The starting design is a 92-residue minibinder that lays its first two helices against a HEAT repeat domain-containing protein from Micromonospora. All structures and outcomes described here come from computation, and none from experiment.

Target sequence: MRRHDPQAKEDGFHLLLPHAADHIDELIAEFAHERHDHGLRCWLLELIGEARSPQALPVLTEQLHSGDESLRSGAAKGLEQLDIKQARQELWKARASGLID

Starting binder: SERMIRMLKLLAKLFNSELKVIRERIKKGGDEKKILNELSALASVLASIDFDEKLQKEFKELIKKINELSAEEYFKRFWKIFQRFSSLVFSN

This is the structural model for those sequences.
Amino acid sequence: MRRHDPQAKEDGFHLLLPHAADHIDELIAEFAHERHDHGLRCWLLELIGEARSPQALPVLTEQLHSGDESLRSGAAKGLEQLDIKQARQELWKARASGLID
Amino acid sequence: SERMIRMLKLLAKLFNSELKVIRERIKKGGDEKKILNELSALASVLASIDFDEKLQKEFKELIKKINELSAEEYFKRFWKIFQRFSSLVFSN
């Protein structure tokens, strides 16, 4: 039996992740433009975090304070991945205020 | 839908970037088996997208040919199908 479509698909997506940084401007713009599709917003925010780009700091910081738990969680992960001083400061503030763990 | 098309446009841009990297690796005589496995994995992503039945079938058929084609021939076919996918996505 062939190796499977789910595992091959995941392997394929991993090949795409390194390119998120090269398209960070477009990813941020599409996230700002997409207001309705919750799943797409979460997916875009995940890619933005995977880019590990300082350009993402404003959007990740903003979504850290979102009323939506999924977006807050994705933003926190993205800020952890970015791991610059200001990102760590924003995470510390959010944890201190009870927004995230 | 409009949001599906937006997602597919972003995906197409990521694919285009990765395919350019792979093309350069082929030109430089990269590891053929590794390149074939990567192209098959990328084809699996596109084959999973419920956007256009003909394109889905073409990517599925390409996956089956991993042991029949050189990396250069596999890439050439992949690129041709991908250009049609990209054209449909960006035209609508």
């Amino acid at each position: 039996m062939r190796r499977h479509d789910p595992q091959a698909k995941e392997d394929g997506f991993h090949l795409l992740l390194p390119h998120a940084a090269d398209h960070i401007d477009e990813l941020i713009a599409e996230f700002a433009h997409e207001r309705h599709d919750h799943g797409l917003r979460c997916w875009l925010l995940e890619l933005i975090g995977e880019a590990r780009s300082p350009q993402a700091l404003p959007v990740l910081t903003e979504q850290l304070h979102s009323g939506d738990e999924s977006l807050r969680s994705g933003a926190a992960k993205g800020l952890e991945q970015l791991d610059i001083k200001q990102a760590r400061q924003e995470l510390w503030k959010a944890r201190a205020s009870g927004l995230i763990d | 839908s409009e949001r599906m098309i937006r997602m597919l446009k972003l995906l197409a841009k990521l694919f285009n970037s990765e395919l350019k990297v792979i093309r350069e690796r082929i030109k430089k005589g990269g590891d053929e088996k590794k390149i074939l496995n990567e192209l098959s994995a990328l084809a699996s992503v596109l084959a999973s997208i419920d956007f256009d039945e003909k394109l889905q079938k073409e990517f599925k058929e390409l996956i089956k040919k991993i042991n029949e084609l050189s990396a250069e021939e596999y890439f050439k076919r992949f690129w041709k199908i991908f250009q049609r996918f990209s054209s449909l996505v960006f035209s609508n």

On binder helix 1, Met7, Leu10, Leu14 and Phe15 cover a hydrophobic surface that includes target Leu16, Leu27, Leu40, Trp43 and Leu47, while Arg6 and Lys13 form salt bridges with target Glu30 and Glu26. Helix 2 lies along the target from Ala8 to Leu16. Each candidate is made from, and compared with, the parent sequence, meaning the best design so far.

Q: Could L14Y+S17N+E18H+S44A weaken the interaction with the target?

A: Yes, it is predicted to weaken it greatly. In the parent sequence, binder Leu14 sits against target Leu16, His19 and Leu47, binder Ser17 and Glu18 also meet His19, and binder Ser44 touches target Ala8. The candidate cannot be placed reliably, so its contacts are unknown. Crowding around target His19 is one possible cause.

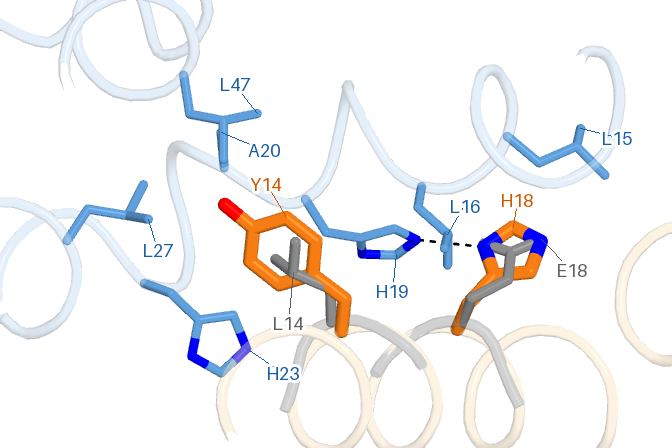
L14Y and E18H are shown near target Leu16, His19 and Leu47, with old side chains gray, new ones orange and target residues blue. In every panel, a dashed line is a polar contact in that particular model; the discussion ignores those that don't recur across predictions.

Q: Does S44T+V45I retain, exceed or fall short of the binding of the parent sequence?

A: It is predicted to exceed it. Binder Thr44 keeps the contact with target Ala8 and adds Lys9, while binder Ile45 covers target Lys9, Gly12 and Phe13 as valine did. Each side chain grows by one carbon, which may give helix 2 a snugger fit. Both edits are carried forward.

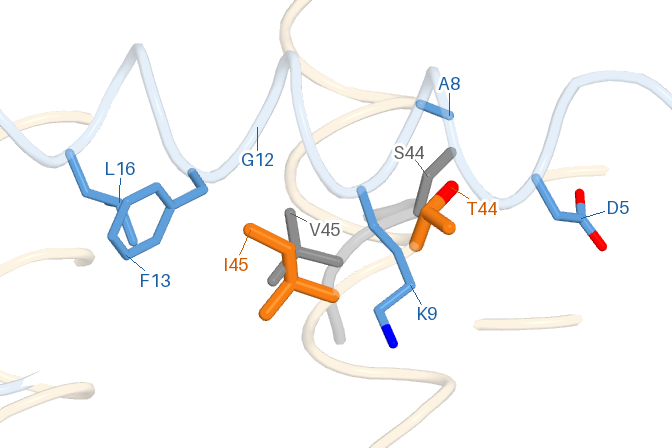
V45I and S44T face target Ala8, Lys9, Gly12 and Phe13.

Q: Does the L14Y+E38I+L42T+I45F candidate lose affinity for the target?

A: Yes, much of the predicted affinity is lost, and no dependable binding arrangement emerges. In the parent sequence, binder Glu38, Leu42 and Ile45 together cover target Lys9, Gly12, Phe13, Leu15 and Leu16. Threonine offers less hydrophobic surface than leucine, and rings at binder positions 14 and 45 may be too bulky, but these effects cannot be separated.

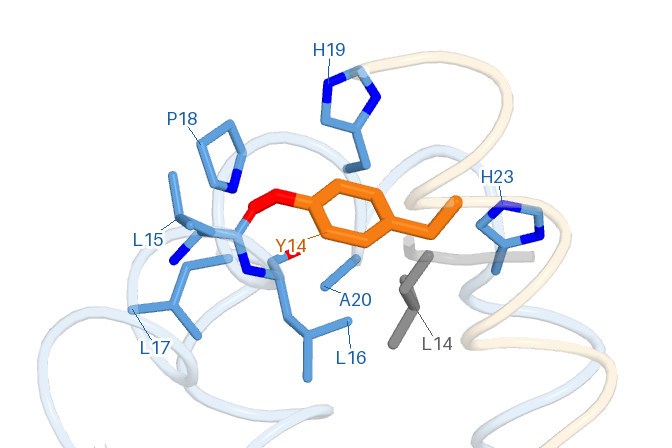
L14Y is shown with target Leu16, His19 and His23.

Q: Does the binder bind the target better with R3F+K13N?

A: No, it is expected to bind far worse. Binder Arg3 and Lys13 form salt bridges with target Glu34 and Glu26 in the parent sequence, and both replacements are uncharged. The candidate's position on the target is uncertain, but giving up positive charge opposite this acidic stretch is a plausible cost.

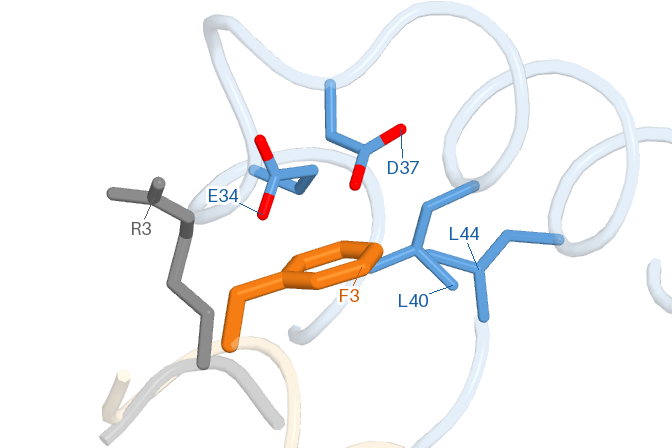
R3F, laid onto the pose of the parent sequence, appears near target Glu34, Asp37 and Leu40.

Q: Is E18F+I45Q a neutral change as far as binding goes?

A: No, it is computed to be highly detrimental. Binder Phe18 touches target Leu15 and His19 but cannot make glutamate's hydrogen bond to His19. The polar binder Gln45 keeps target Phe13 and lets go of Lys9 and Gly12. The binder also shifts, its Arg3 losing the salt bridge and its Leu14 parting from target Leu16 and His19.

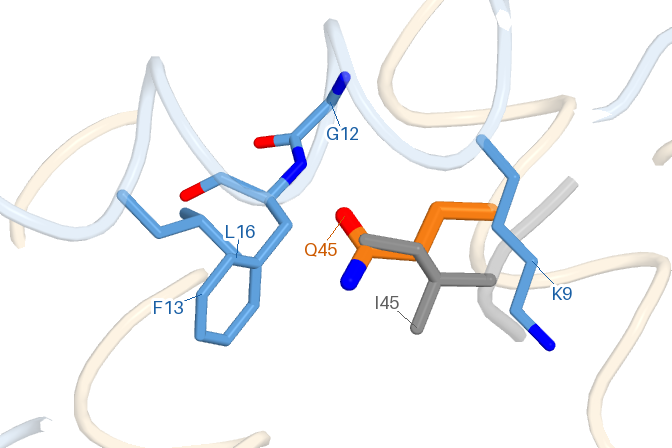
I45Q is shown beside target Lys9, Gly12 and Phe13.

Q: Is binding to the target enhanced by M7F+E18M?

A: No, modelled binding is greatly diminished. Binder Phe7 keeps methionine's contacts with target Leu40 and Trp43 but misses Leu44, and binder Met18 touches target His19 without the former hydrogen bond. Binder Leu14 also loses target Leu16 and Leu47, and binder Leu42 loses target Gly12, suggesting that both helices seat less well.

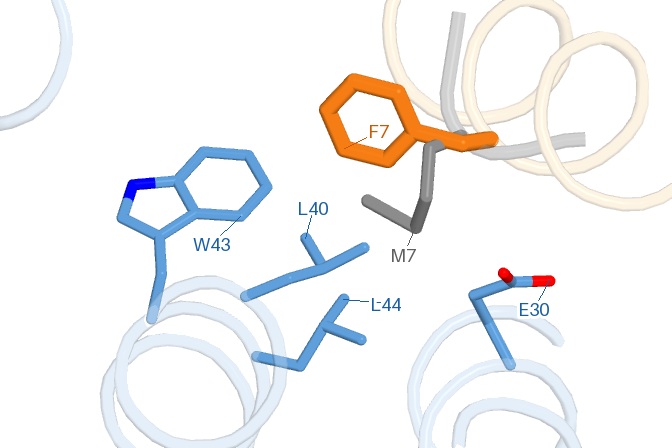
M7F appears with target Leu40, Trp43 and Leu44.

Q: Could L10Y+V21I weaken the interaction with the target?

A: Yes, a large weakening is predicted. Binder Leu10 rests on target Glu26 and Leu27, whereas tyrosine meets His23, Leu27 and Leu47. Binder Leu14 loses its own contact with target Leu47, so the ring may be displacing a neighbour. Binder position 21 only grazes target His19 with either side chain.

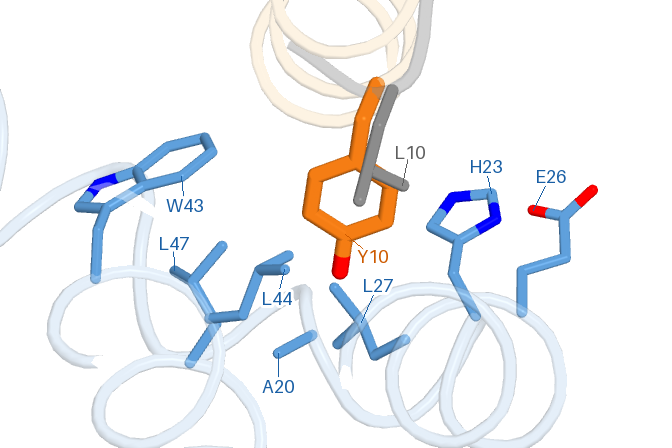
L10Y is shown among target His23, Glu26, Leu27 and Leu47.

Q: Does R6K+M7L retain, exceed or fall short of the binding of the parent sequence?

A: It is expected to fall short. Binder Arg6 has a salt bridge to target Glu30, which the shorter lysine hardly reaches, and binder Leu7 misses methionine's contact with target Leu44. Elsewhere, binder Ser17 gains a hydrogen bond to target His23, but binder Arg3 loses its salt bridge and Leu11 and Leu14 lose some packing. Reach may matter at this end of helix 1.

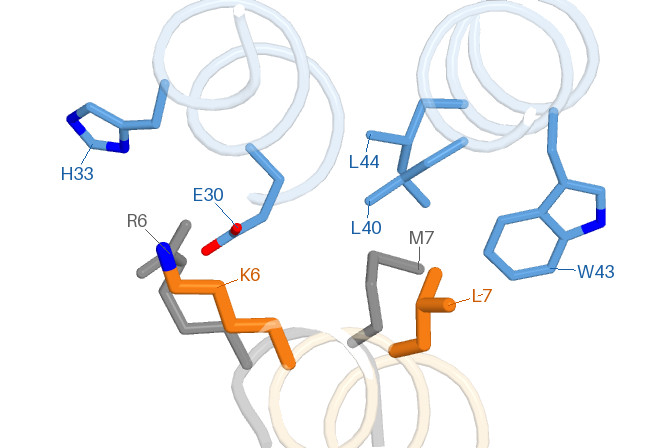
M7L and R6K are drawn with target Glu30, Leu40, Trp43 and Leu44.

Q: Does the S17L+S48W candidate lose affinity for the target?

A: Yes, computed affinity drops sharply. Binder Leu17 touches target His19 as serine did, while binder Trp48 gives up serine's contact with target Lys9 and only brushes Asp5. Both edits add hydrophobic bulk with no new packing partner, though the contacts do not explain so large a drop.

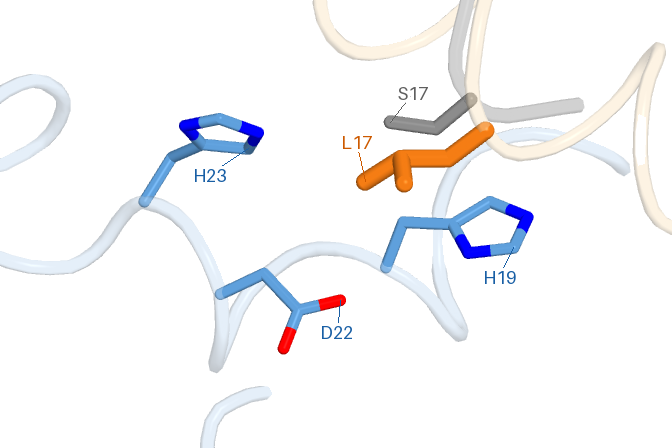
S17L is shown near target His19, Asp22 and His23.

Q: Does the binder bind the target better with M7R+S17D?

A: Yes, it is predicted to bind better. Binder Arg7 gives up methionine's contacts with target Trp43 and Leu44, but still lies against Leu40 and adds a salt bridge to Glu34. Arginine's long stem and charged tip may suit this border between hydrophobic and acidic surface. Binder Asp17 stays on target His19 and gains a hydrogen bond to His23. The pair improves despite the like charge of target Asp22 nearby, and despite binder Leu14 losing target Leu47. Both edits join the parent sequence.

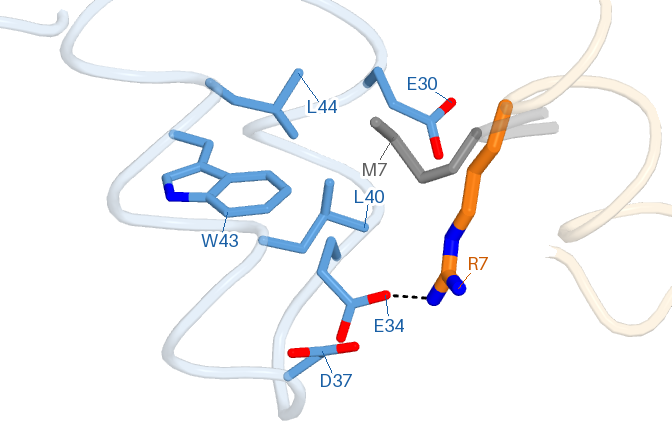
M7R appears with target Glu30, Glu34, Leu40 and Trp43.

Q: Is R7H+K13E+F15L+D17K a neutral change as far as binding goes?

A: No, it is modelled as very detrimental. Binder His7 hydrogen-bonds to target Glu30 but lacks arginine's salt bridge to Glu34, and binder Glu13 puts a like charge beside target Glu26, formerly lysine's partner. Binder Leu15 keeps the contact with target Leu16. Binder Lys17 gains a salt bridge to target Asp22, apparently too little to offset the losses.

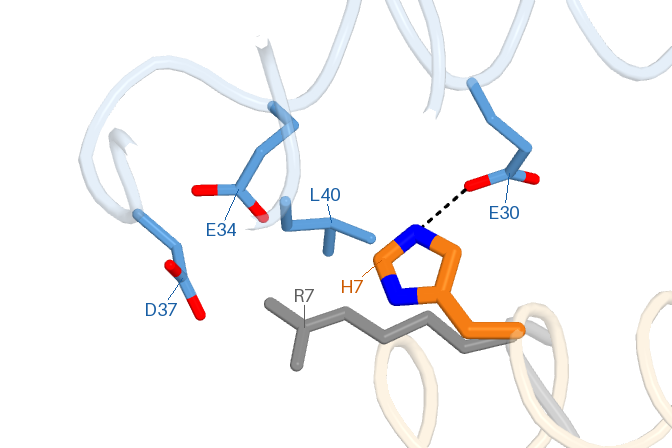
R7H is shown with target Glu30, Glu34 and Leu40.

Q: Is binding to the target enhanced by R3Y+E18S+N37Q+T44Q?

A: No, it is predicted to be much diminished. Binder Tyr3 settles against target Asp37 and Leu40, where arginine had only marginal contacts, and binder Ser18 hydrogen-bonds to the backbone of target Leu15 instead of to His19. Binder Gln44 loosens threonine's contact with target Ala8, while position 37 has little contact either way. The harm may be partly indirect, since binder Arg7 loses its salt bridge and binder Lys13 and Leu14 leave target His23.

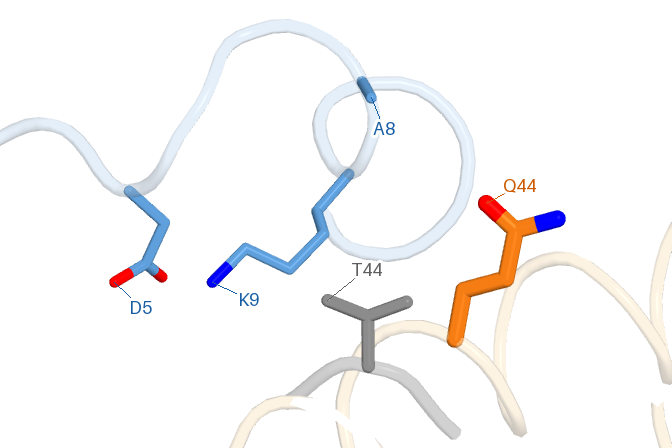
T44Q is drawn beside target Asp5, Ala8 and Lys9.

Q: Could L14H+A41Q weaken the interaction with the target?

A: Yes, it is expected to weaken it severely, and the complex cannot be modelled with confidence. In the parent sequence, binder Leu14 nestles among target Leu16, His19 and His23, and binder Ala41 lies against target Asp11. A polar ring may suit the first site poorly, and glutamine may be too long for the second.

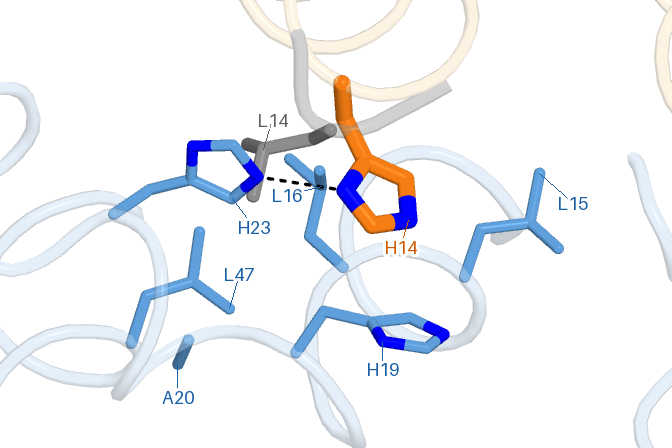
L14H is shown among target Leu16, His19 and His23.

Q: Does E18D+E38D retain, exceed or fall short of the binding of the parent sequence?

A: Its computed binding falls short. Both binder side chains keep their charge and shorten by one carbon. Both still touch target Leu15, and binder Asp18 keeps the hydrogen bond to target His19 while also resting against it. The contacts offer no clear reason for the decline.

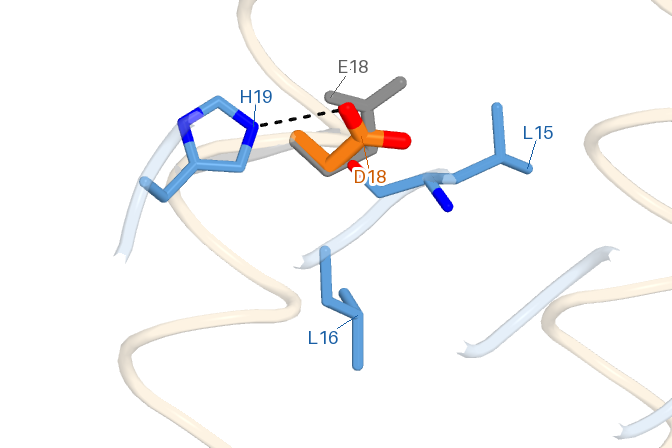
E18D appears with target Leu15, Leu16 and His19.

Q: Does the R3G+R7W+L14V+I45T candidate lose affinity for the target?

A: Yes, a large loss is predicted, with no trustworthy placement of the binder. Tryptophan cannot reproduce the salt bridge from binder Arg7 to target Glu34. Binder Leu14 and Ile45, which cover target Leu16 and Gly12 respectively, both shrink, and glycine tends to destabilize a helix. Any of these could contribute.

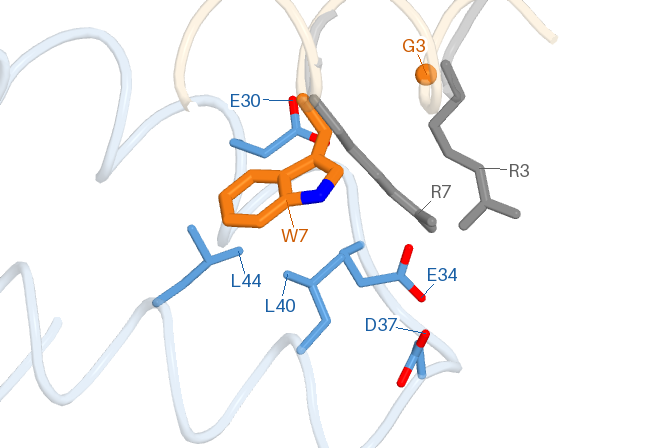
R7W and R3G, laid onto the pose of the parent sequence, are shown near target Glu30, Glu34, Asp37 and Leu40.

Q: Does the binder bind the target better with K13Y+D17R?

A: No, predicted binding is far worse. The edits replace binder Lys13, which pairs with target Glu26, and binder Asp17, which hydrogen-bonds to target His23. Arginine could in principle pair with target Asp22, but the model is too uncertain to show new contacts. Loss of the existing polar links is a reasonable guess at the cause.

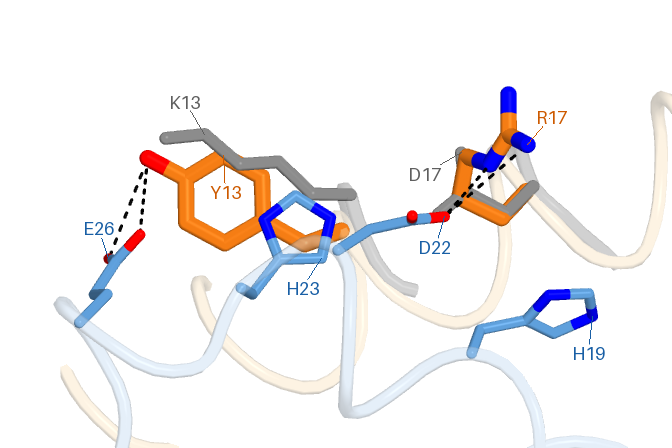
D17R and K13Y are drawn with target His19, Asp22, His23 and Glu26.

Q: Is E18A+K60E+K76N+K80N a neutral change as far as binding goes?

A: No, it is predicted to be beneficial. Binder Ala18 gives up glutamate's hydrogen bond to target His19 and only skims Leu15, Leu16 and His19, while binder Arg6 and Leu10 gain packing against target Glu30. Binder positions 60, 76 and 80, on helices 3 and 4, have no lasting contact with the target before or after. A small residue at 18 may let helix 1 settle, or the distant edits may act through the fold or overall charge; the contacts do not decide this. All four edits are kept.

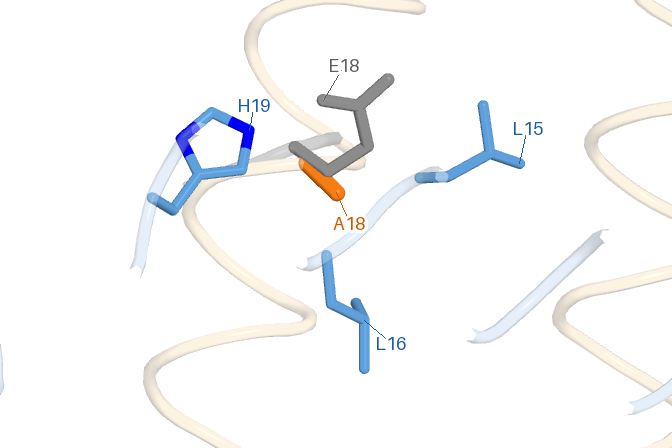
E18A is shown beside target Leu15, Leu16 and His19.

The best design overall carries M7R+S17D+E18A+S44T+V45I+K60E+K76N+K80N. It is predicted to bind far better than the starting design, and its interface is modelled with confidence.

Final binder: SERMIRRLKLLAKLFNDALKVIRERIKKGGDEKKILNELSALATILASIDFDEKLQKEFEELIKKINELSAEEYFNRFWNIFQRFSSLVFSN

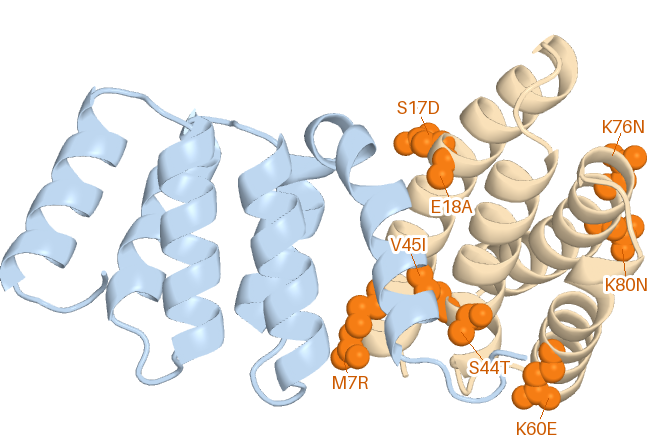
The final complex is shown with the target pale blue, the binder pale orange and the side chains that differ from the start as orange spheres.

Against this target, the predictions favor long, positive side chains on binder helix 1: Arg6 for target Glu30 and His33, Arg7 for target Glu30, Glu34 and Leu40, and Lys13 for target Glu26. Beside them, they favor a hydrophobic centre of binder Leu10, Leu14 and Phe15 over target Leu16, His19, His23 and Leu27. At the edge, the favored combination has binder Asp17 hydrogen-bonding to target His23 and a small Ala18, although a shorter side chain at 18 does not always bring a gain.

On helix 2, the predictions favor compact residues at binder Ala41, Thr44 and Ser48, aliphatic Leu42 and Ile45 around target Gly12, and Glu38 against target Leu15. They disfavor candidates that replace binder Leu14, remove the positive charge at 13, put a polar residue at 45 or add aromatic rings to the interface. Every edit is tested alongside others, so these preferences describe combinations more securely than single residues.